# Changing an antibody Fv against a Bacteroidota transcriptional regulator

Target, a transcriptional regulator from Bacteroidota (possibly one domain): MEKDTTIAEEVLCKSRILAIKDTSDILCGKWKIFILGTLLVTGKMRFMELLHTIDGIGKKMLSKELHDLELNGLIHRTEIKTKPITVEYQLSKQGKTLSKLIEEMITWGSQYRKDLLNLHEKKMNTEI

Starting Fv, numbered sequentially along each chain: VH: EVQLVESGGGLVQPGGSLRLSCAASGFTVSDYTIHWVRQAPGKGLEWVASIYLKIDETYYADSVKGRFTISADTSKNTAYLQMNSLRAEDTAVYYCARDESQPKLPYWGQGTLVTVSS VL: DIQMTQSPSSLSASVGDRVTITCRASQSILTLVAWYQQKPGKAPKLLIYSASTLQSGVPSRFSGSRSGTDFTLTISSLQPEDFATYYCQQQYLDYITFGQGTKVEIK

A model of the two together, with the target as the first chain:
Amino acid sequence: MEKDTTIAEEVLCKSRILAIKDTSDILCGKWKIFILGTLLVTGKMRFMELLHTIDGIGKKMLSKELHDLELNGLIHRTEIKTKPITVEYQLSKQGKTLSKLIEEMITWGSQYRKDLLNLHEKKMNTEI
Amino acid sequence: EVQLVESGGGLVQPGGSLRLSCAASGFTVSDYTIHWVRQAPGKGLEWVASIYLKIDETYYADSVKGRFTISADTSKNTAYLQMNSLRAEDTAVYYCARDESQPKLPYWGQGTLVTVSS
Amino acid sequence: DIQMTQSPSSLSASVGDRVTITCRASQSILTLVAWYQQKPGKAPKLLIYSASTLQSGVPSRFSGSRSGTDFTLTISSLQPEDFATYYCQQQYLDYITFGQGTKVEIK
Repeated sequence: MEKDTTIAEEVLCKSRILAIKDTSDILCGKWKIFILGTLLVTGKMRFMELLHTIDGIGKKMLSKELHDLELNGLIHRTEIKTKPITVEYQLSKQGKTLSKLIEEMITWGSQYRKDLLNLHEKKMNTEI
Repeated sequence: EVQLVESGGGLVQPGGSLRLSCAASGFTVSDYTIHWVRQAPGKGLEWVASIYLKIDETYYADSVKGRFTISADTSKNTAYLQMNSLRAEDTAVYYCARDESQPKLPYWGQGTLVTVSS
Repeated sequence: DIQMTQSPSSLSASVGDRVTITCRASQSILTLVAWYQQKPGKAPKLLIYSASTLQSGVPSRFSGSRSGTDFTLTISSLQPEDFATYYCQQQYLDYITFGQGTKVEIK
């Protein structure tokens, strides 16, 4: 009984860790979350719009990240018949299921930044 | 010039059916999301349905799910709204609209009136 | 389902007045709000998108802003051609919802 309970607990723990690893493997890297978050906030965007919106990313890196996101089914790449032909990117239905995760990252990051600014403000006031 | 022209409105009895058309010019209908938005007399705007053929996605408001079907025909550059099991509350001017990027509808047709009454 | 609660339902104002119309979303929708002007017998006309971006060709007296889930359309100095009904619209993810509308009338 205790042995069976311990085995069930170990399987549940490994399952939860594997789920985190799967999420990390899909979303890992400096840029994938920035790209997904940008598309969540702005909707459809062209390549050059993304390049200019995501500060510090290079063309080759953006192209690679977009390709990876498309292969994982998180974004759609579509060609629009304009002159010249326009390529647009948007979240897929699966990509949109990340909306709650991305919103929680925004909330946590915004609060973290506020906490850092308050710490620096207190330090400046103390040293003066 | 981007244009959208609705047609197919008219008078229909409750429980009847009607098919609306949205003829597009100046762009390819499959390249953009097409929306149907309706407005009952003296009332506000209500989104009805959307289609984006390029990615094979359709969406419906709860009020019309199971009764209305949105579709598009690239060869005729036209979107359609098939309306079945019509009710008095479906009486409205029906607009088609085209999106662009971001959450906006810059292009609208003139609307077509659907009247559901005995 | 995301609801957009628009207020007021109507208002009366004079030419030159500053007019403010508010929409509240029932949940977080980031900045995914557009504003439309509609005159009788006409299709809606896009004014603002992404909460604060002015559509091309729209006069600069129109502006939009966001505070959390509260969105505001402002007309800084009302002109005779601005008497119309105004709607907010959200498009978070896959669904579109409009506010109930605000009729702006000449006092």

All structures and changes in binding described here were predicted, and none was measured.

## Heavy K54→N

Binding was evaluated for heavy K54→N, which was predicted to help. In CDR-H2, the lysine had simply rested against T78 on a target strand. Asparagine kept that contact and hydrogen-bonded to both T78 and target Q90, so a short amide probably suited this polar surface better.

The pose also shifted. Heavy T33 gained a hydrogen bond to target K44, while heavy E57 and Y59 engaged target K96 through a salt bridge and a hydrogen bond. Heavy Y52 let go of target T78 and Q90, and heavy Y59 left target K93. This candidate became the best design so far.

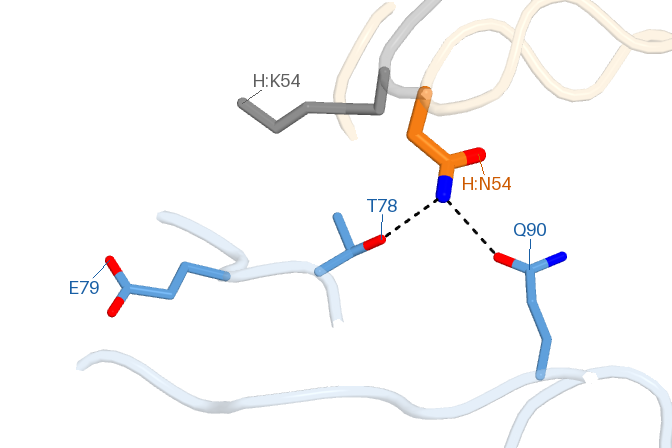
Heavy K54→N beside target T78 and Q90, with the old side chain gray, the new one orange and target residues blue. Throughout, dashed lines are the polar contacts of just the one model drawn; some don't hold up in repeat predictions, and the text doesn't count them.

## Heavy Q102→E

The modelled interface after heavy Q102→E was much less stable, and the change was dropped. This CDR-H3 glutamine had paired its backbone with target K44, lain against M45 and E49, and hydrogen-bonded to E49. The candidate could not be placed reliably, but glutamate would plausibly replace a hydrogen-bond donor with a charge that repels E49.

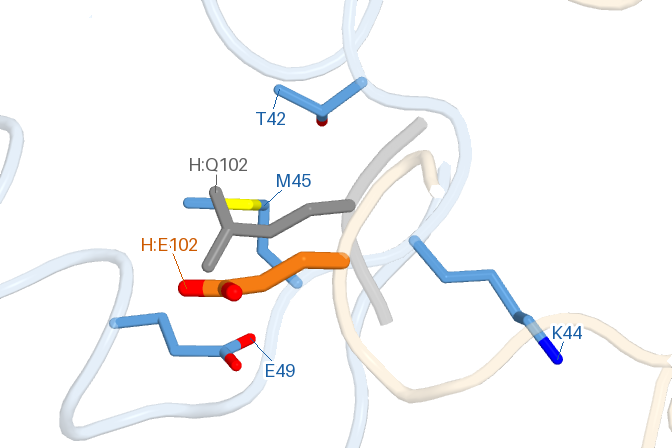
Heavy Q102→E laid onto the earlier pose, near target K44, M45 and E49.

## Heavy Q102→Y + light T31→S

With heavy Q102→Y + light T31→S in place, the binder was predicted to fall far short of the best design so far. No dependable pose emerged. Light T31 in CDR-L1 had only grazed target V41, so I suspect the bulky ring fitted poorly where glutamine had met target M45 and E49, though the two changes were not separated. Neither was kept.

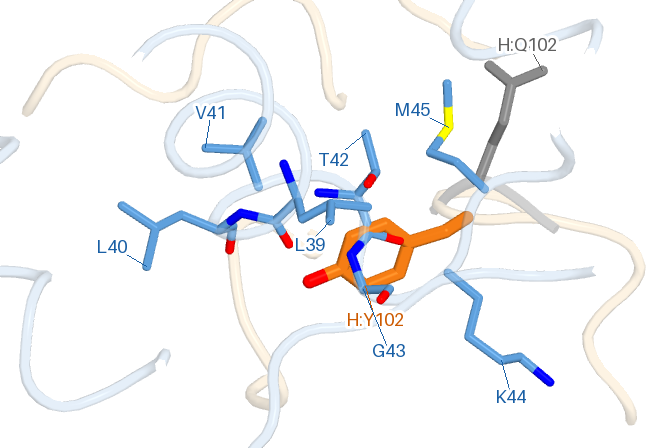
Heavy Q102→Y laid onto the earlier pose, near target T42, K44 and M45.

## Heavy S101→T

Heavy S101→T hurt predicted binding badly and was set aside. The CDR-H3 serine had touched target R46 and hydrogen-bonded to E49. Threonine retains the hydroxyl, but its methyl branch may have disturbed the loop's seating. The placement was too uncertain to tell.

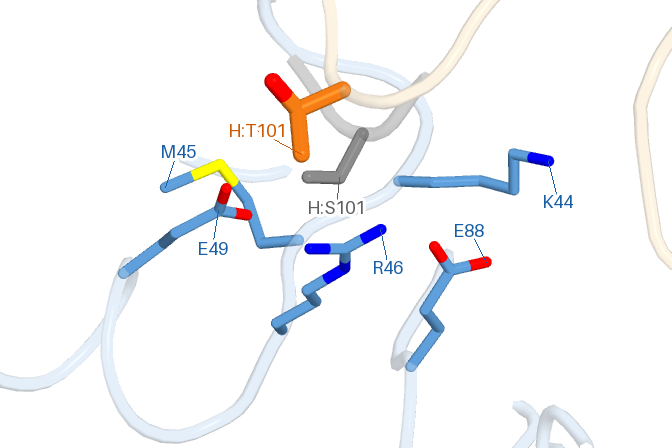
Heavy S101→T laid onto the earlier pose, near target R46 and E49.

## Heavy Y52→N + heavy P103→G

The interface after heavy Y52→N + P103→G was computed to be more stable. In CDR-H2, Y52 had leaned on target K44, whereas N52 hydrogen-bonded to target Q90. In CDR-H3, P103 had rested on target T42, and glycine formed a backbone-to-backbone hydrogen bond there, perhaps helped by its flexibility and by the amide hydrogen that proline lacks.

Heavy N54 lost both its hydrogen bonds, so the bond to Q90 effectively changed hands. Either change could have driven the gain, and both were carried forward.

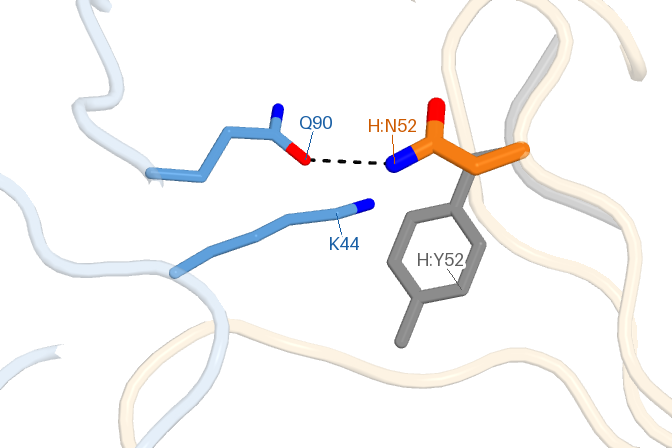
Heavy Y52→N with target K44 and Q90.

## Light Y92→E + light L93→R

Carrying light Y92→E + L93→R, the binder was expected to bind far more weakly than the best design so far, which stood. In CDR-L3, Y92 had covered target L40 and V41 and hydrogen-bonded to E103. L93 had contacted target L40, K96 and S99, with a backbone hydrogen bond to L40. No trustworthy pose remained. The pair probably stripped away hydrophobic cover while bringing like charges toward E103 and K96.

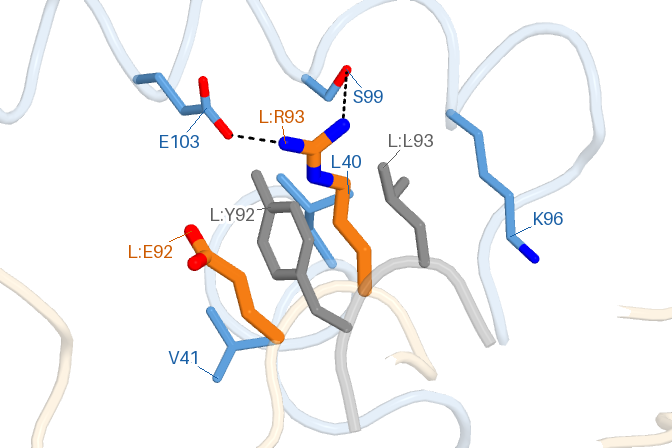
Light Y92→E + L93→R near target L40, V41, K96 and E103.

## Heavy N54→K + heavy G103→P

Binding was evaluated for heavy N54→K + G103→P, which caused a large predicted loss. Restoring these two starting residues while retaining N52 left the binding mode unresolved. N54 had been touching target T78, and G103 had supplied the backbone bond to target T42, which proline may have prevented. Their shares of the loss were unclear, and both were discarded.

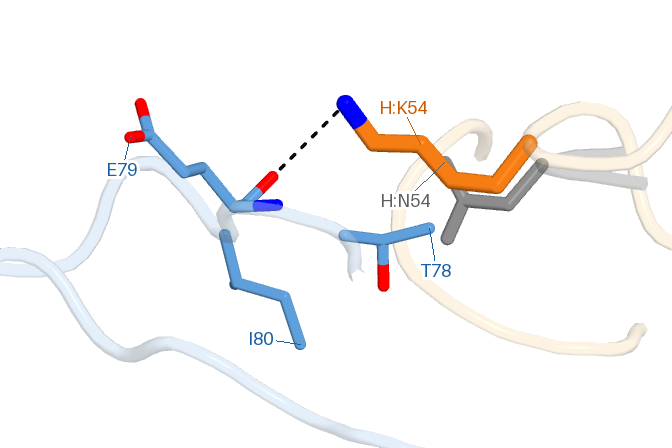
Heavy N54→K near target T78, E79 and I80.

## Heavy N54→S + heavy G103→R

After heavy N54→S + G103→R, the modelled interface was less stable. Position 54 traded contact with target T78 for a hydrogen bond to Q90, and position 103 traded the T42 bond for one to the backbone of target L40.

The pose moved. Heavy D31, heavy Q102 and light L30 found new contacts with target K44, T42 and L40, respectively. However, heavy T33 and Q102 lost their bonds to K44, and heavy S101 lost its bond to target E49. The new contacts apparently did not compensate, and the pair was dropped.

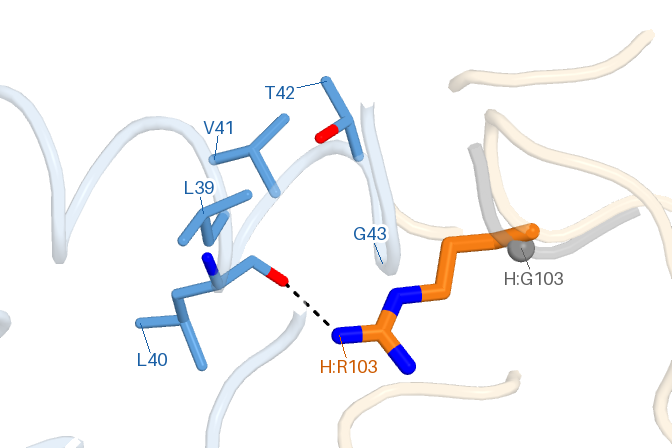
Heavy G103→R near target L40 and T42, with the old binder laid onto the new pose.

## Heavy S101→T + heavy G103→R

With heavy S101→T + G103→R, the binder was predicted to underperform the best design so far and was not kept. Threonine retained serine's contacts with target K44 and E49 and added M45, R46 and E88. Arginine bonded to the backbone of target L40 and V41 but merely touched T42.

Meanwhile heavy T33 lost its bond to K44, heavy Q102 came off M45, and light Y92 came off L40. Larger side chains may have won local contacts at their neighbours' expense.

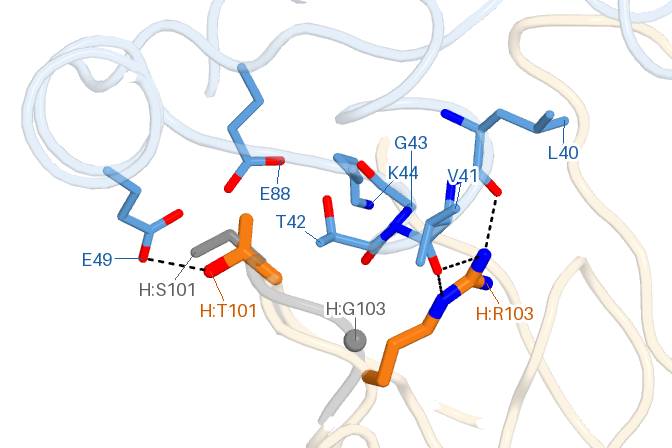
Heavy S101→T + G103→R among target L40, V41, T42, K44 and E49.

## Heavy Q102→E, with N52 and G103 present

Tested in this newer background, heavy Q102→E sharply reduced predicted binding and was rejected. Glutamine had held the same contacts with target K44, M45 and E49, and the candidate again lacked a reliable pose, consistent with repulsion from E49.

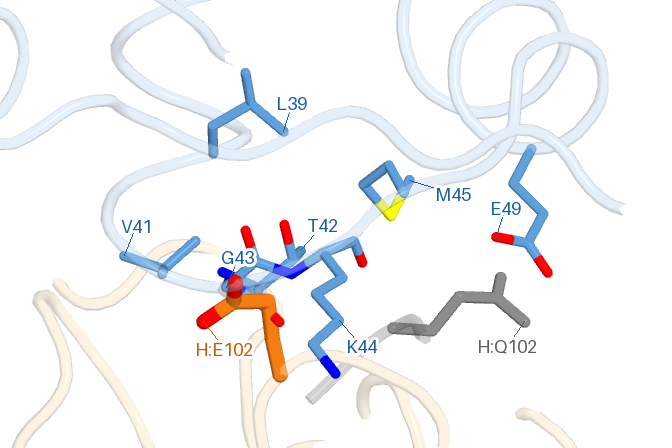
Heavy Q102→E laid onto the earlier pose, beside target M45 and E49.

## Heavy Q102→N + light L32→Y

The computed interface after heavy Q102→N + light L32→Y was far less stable, so neither change stayed. Asparagine preserves the amide but may have been too short to reach target E49. Tyrosine may have crowded target V41 and T42, where the CDR-L1 leucine had sat. Without a credible pose, both ideas remained conjecture.

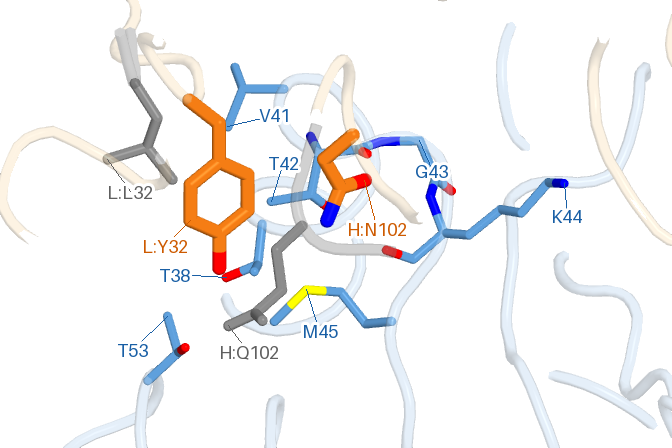
Heavy Q102→N + light L32→Y laid onto the earlier pose, near target V41, T42, K44 and M45.

## Heavy L53→P

With heavy L53→P, predicted binding fell far below that of the best design so far, and leucine was retained. L53 had made no consistent target contact, so contacts did not explain why the candidate had no settled pose. Proline may have distorted CDR-H2 between N52 and N54.

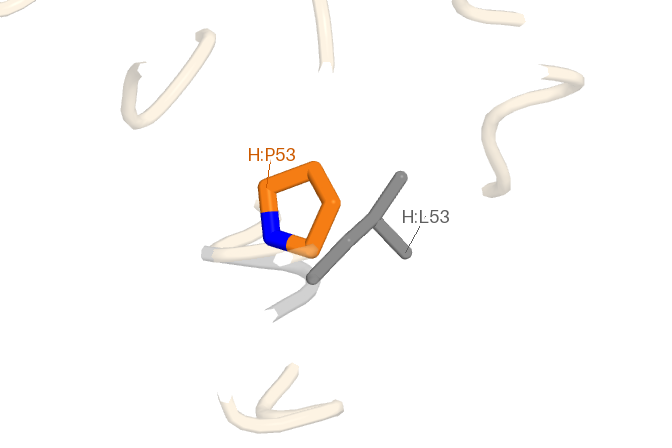
Heavy L53→P, with no target residue close enough to draw.

## Heavy N54→K + light Q91→H

Binding was evaluated for heavy N54→K + light Q91→H, which was predicted to hurt greatly. N54 had lain against target T78, and Q91 in CDR-L3 had only brushed the target from L40 to G43. The pose became uncertain. Lysine again looked unfavorable at 54, although histidine could also have contributed. Both were left behind.

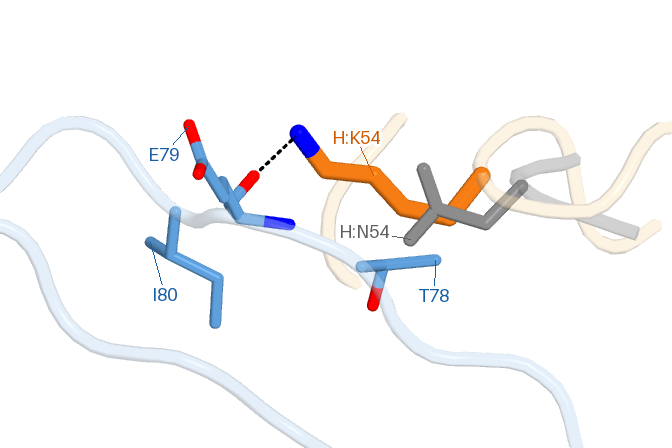
Heavy N54→K beside target T78 and I80.

## Light L32→M + light A51→D

The interface after light L32→M + A51→D was predicted to be more stable, and this became the best design so far. Methionine kept leucine's contact with target V41 but lost T42. Position 51, in CDR-L2, had no persistent target contact before or after, and heavy N54 came away from target T78. These contacts did not explain the gain, and neither change could be credited alone.

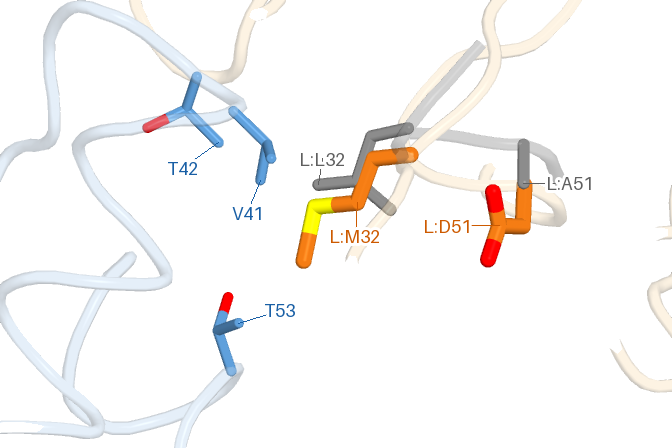
Light L32→M + A51→D with target V41, T42 and T53.

## Light D94→S

With light D94→S, the binder was expected to trail the best design so far by a wide margin. The CDR-L3 aspartate had formed a salt bridge with target K96, which serine scarcely reached. Heavy N54 regained target T78, while heavy S101 lost its contact with K44. Losing the charge pair was the likeliest cause, and aspartate stayed.

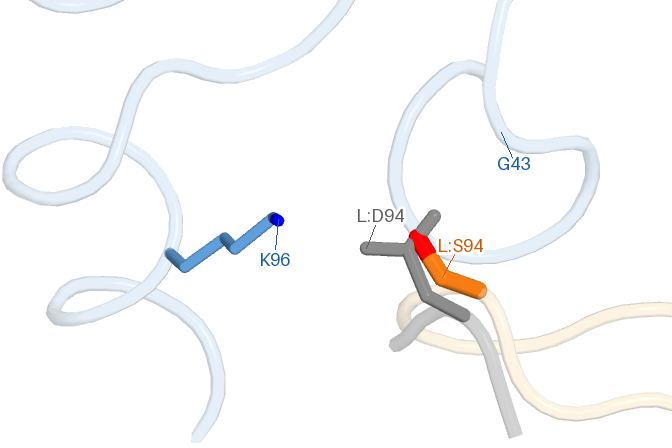
Light D94→S with target G43 and K96.

## Heavy S101→T, in the light M32 and D51 background

Here heavy S101→T weakened predicted binding severely and was not adopted. Threonine gave up serine's hydrogen bond to target E49 and bonded to the backbone of T42 and K44. As the pose shifted, heavy Q102 left the K44 backbone for that of target L40 and V41. Heavy T33 lost its bond to K44, and heavy E100 its salt bridge to target R46. One extra methyl group seemed enough to unsettle CDR-H3.

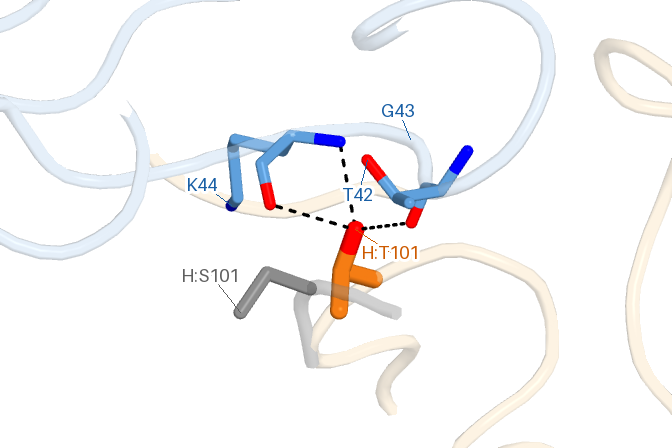
Heavy S101→T near target T42, G43 and K44, with the old binder laid onto the new pose.

## The best design and what the target wants

The best design carried heavy Y52→N + K54→N + P103→G and light L32→M + A51→D. It was predicted to bind far better than the start, with a confidently modelled interface.

Its sequence: VH: EVQLVESGGGLVQPGGSLRLSCAASGFTVSDYTIHWVRQAPGKGLEWVASINLNIDETYYADSVKGRFTISADTSKNTAYLQMNSLRAEDTAVYYCARDESQGKLPYWGQGTLVTVSS VL: DIQMTQSPSSLSASVGDRVTITCRASQSILTMVAWYQQKPGKAPKLLIYSDSTLQSGVPSRFSGSRSGTDFTLTISSLQPEDFATYYCQQQYLDYITFGQGTKVEIK

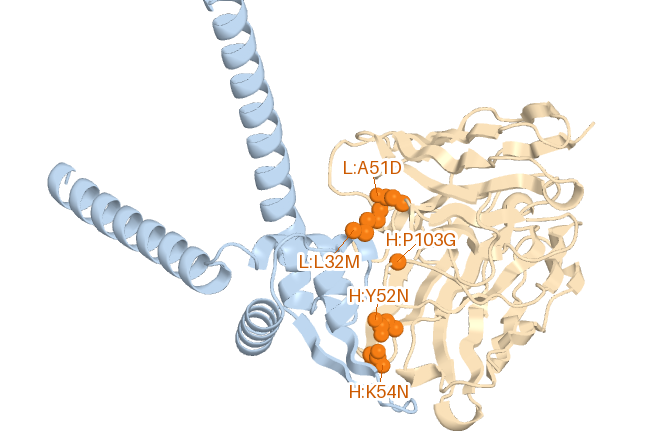
The whole final complex, with the target pale blue, the binder pale orange and side chains differing from the start as orange spheres.

The predictions favor a CDR-H3 fitted closely to the target from T42 to E49. Acidic heavy D99 and E100 paired with target K44 and R46, with heavy T33 also bonding to K44. Small, polar heavy S101 and neutral Q102 bonded to target E49, while Q102 and G103 paired with the target backbone.

They also favor hydrophobic cover for target L40 and V41 from light L30, M32, Y92 and L93, with the tyrosine bonding to target E103. Target K96 wants acidic partners, supplied by light D94 and heavy E57. Near the target strands, short amides were preferred at heavy 52 and 54, although N54 ended without a steady contact.

On these predictions, avoid replacing heavy Q102, branching heavy 101, putting proline at heavy 53 or removing the charge at light 94. Lysine at heavy 54 was also disfavored. Arginine or proline at heavy 103 and charges at light 92 and 93 look risky, though those changes were tried only in pairs.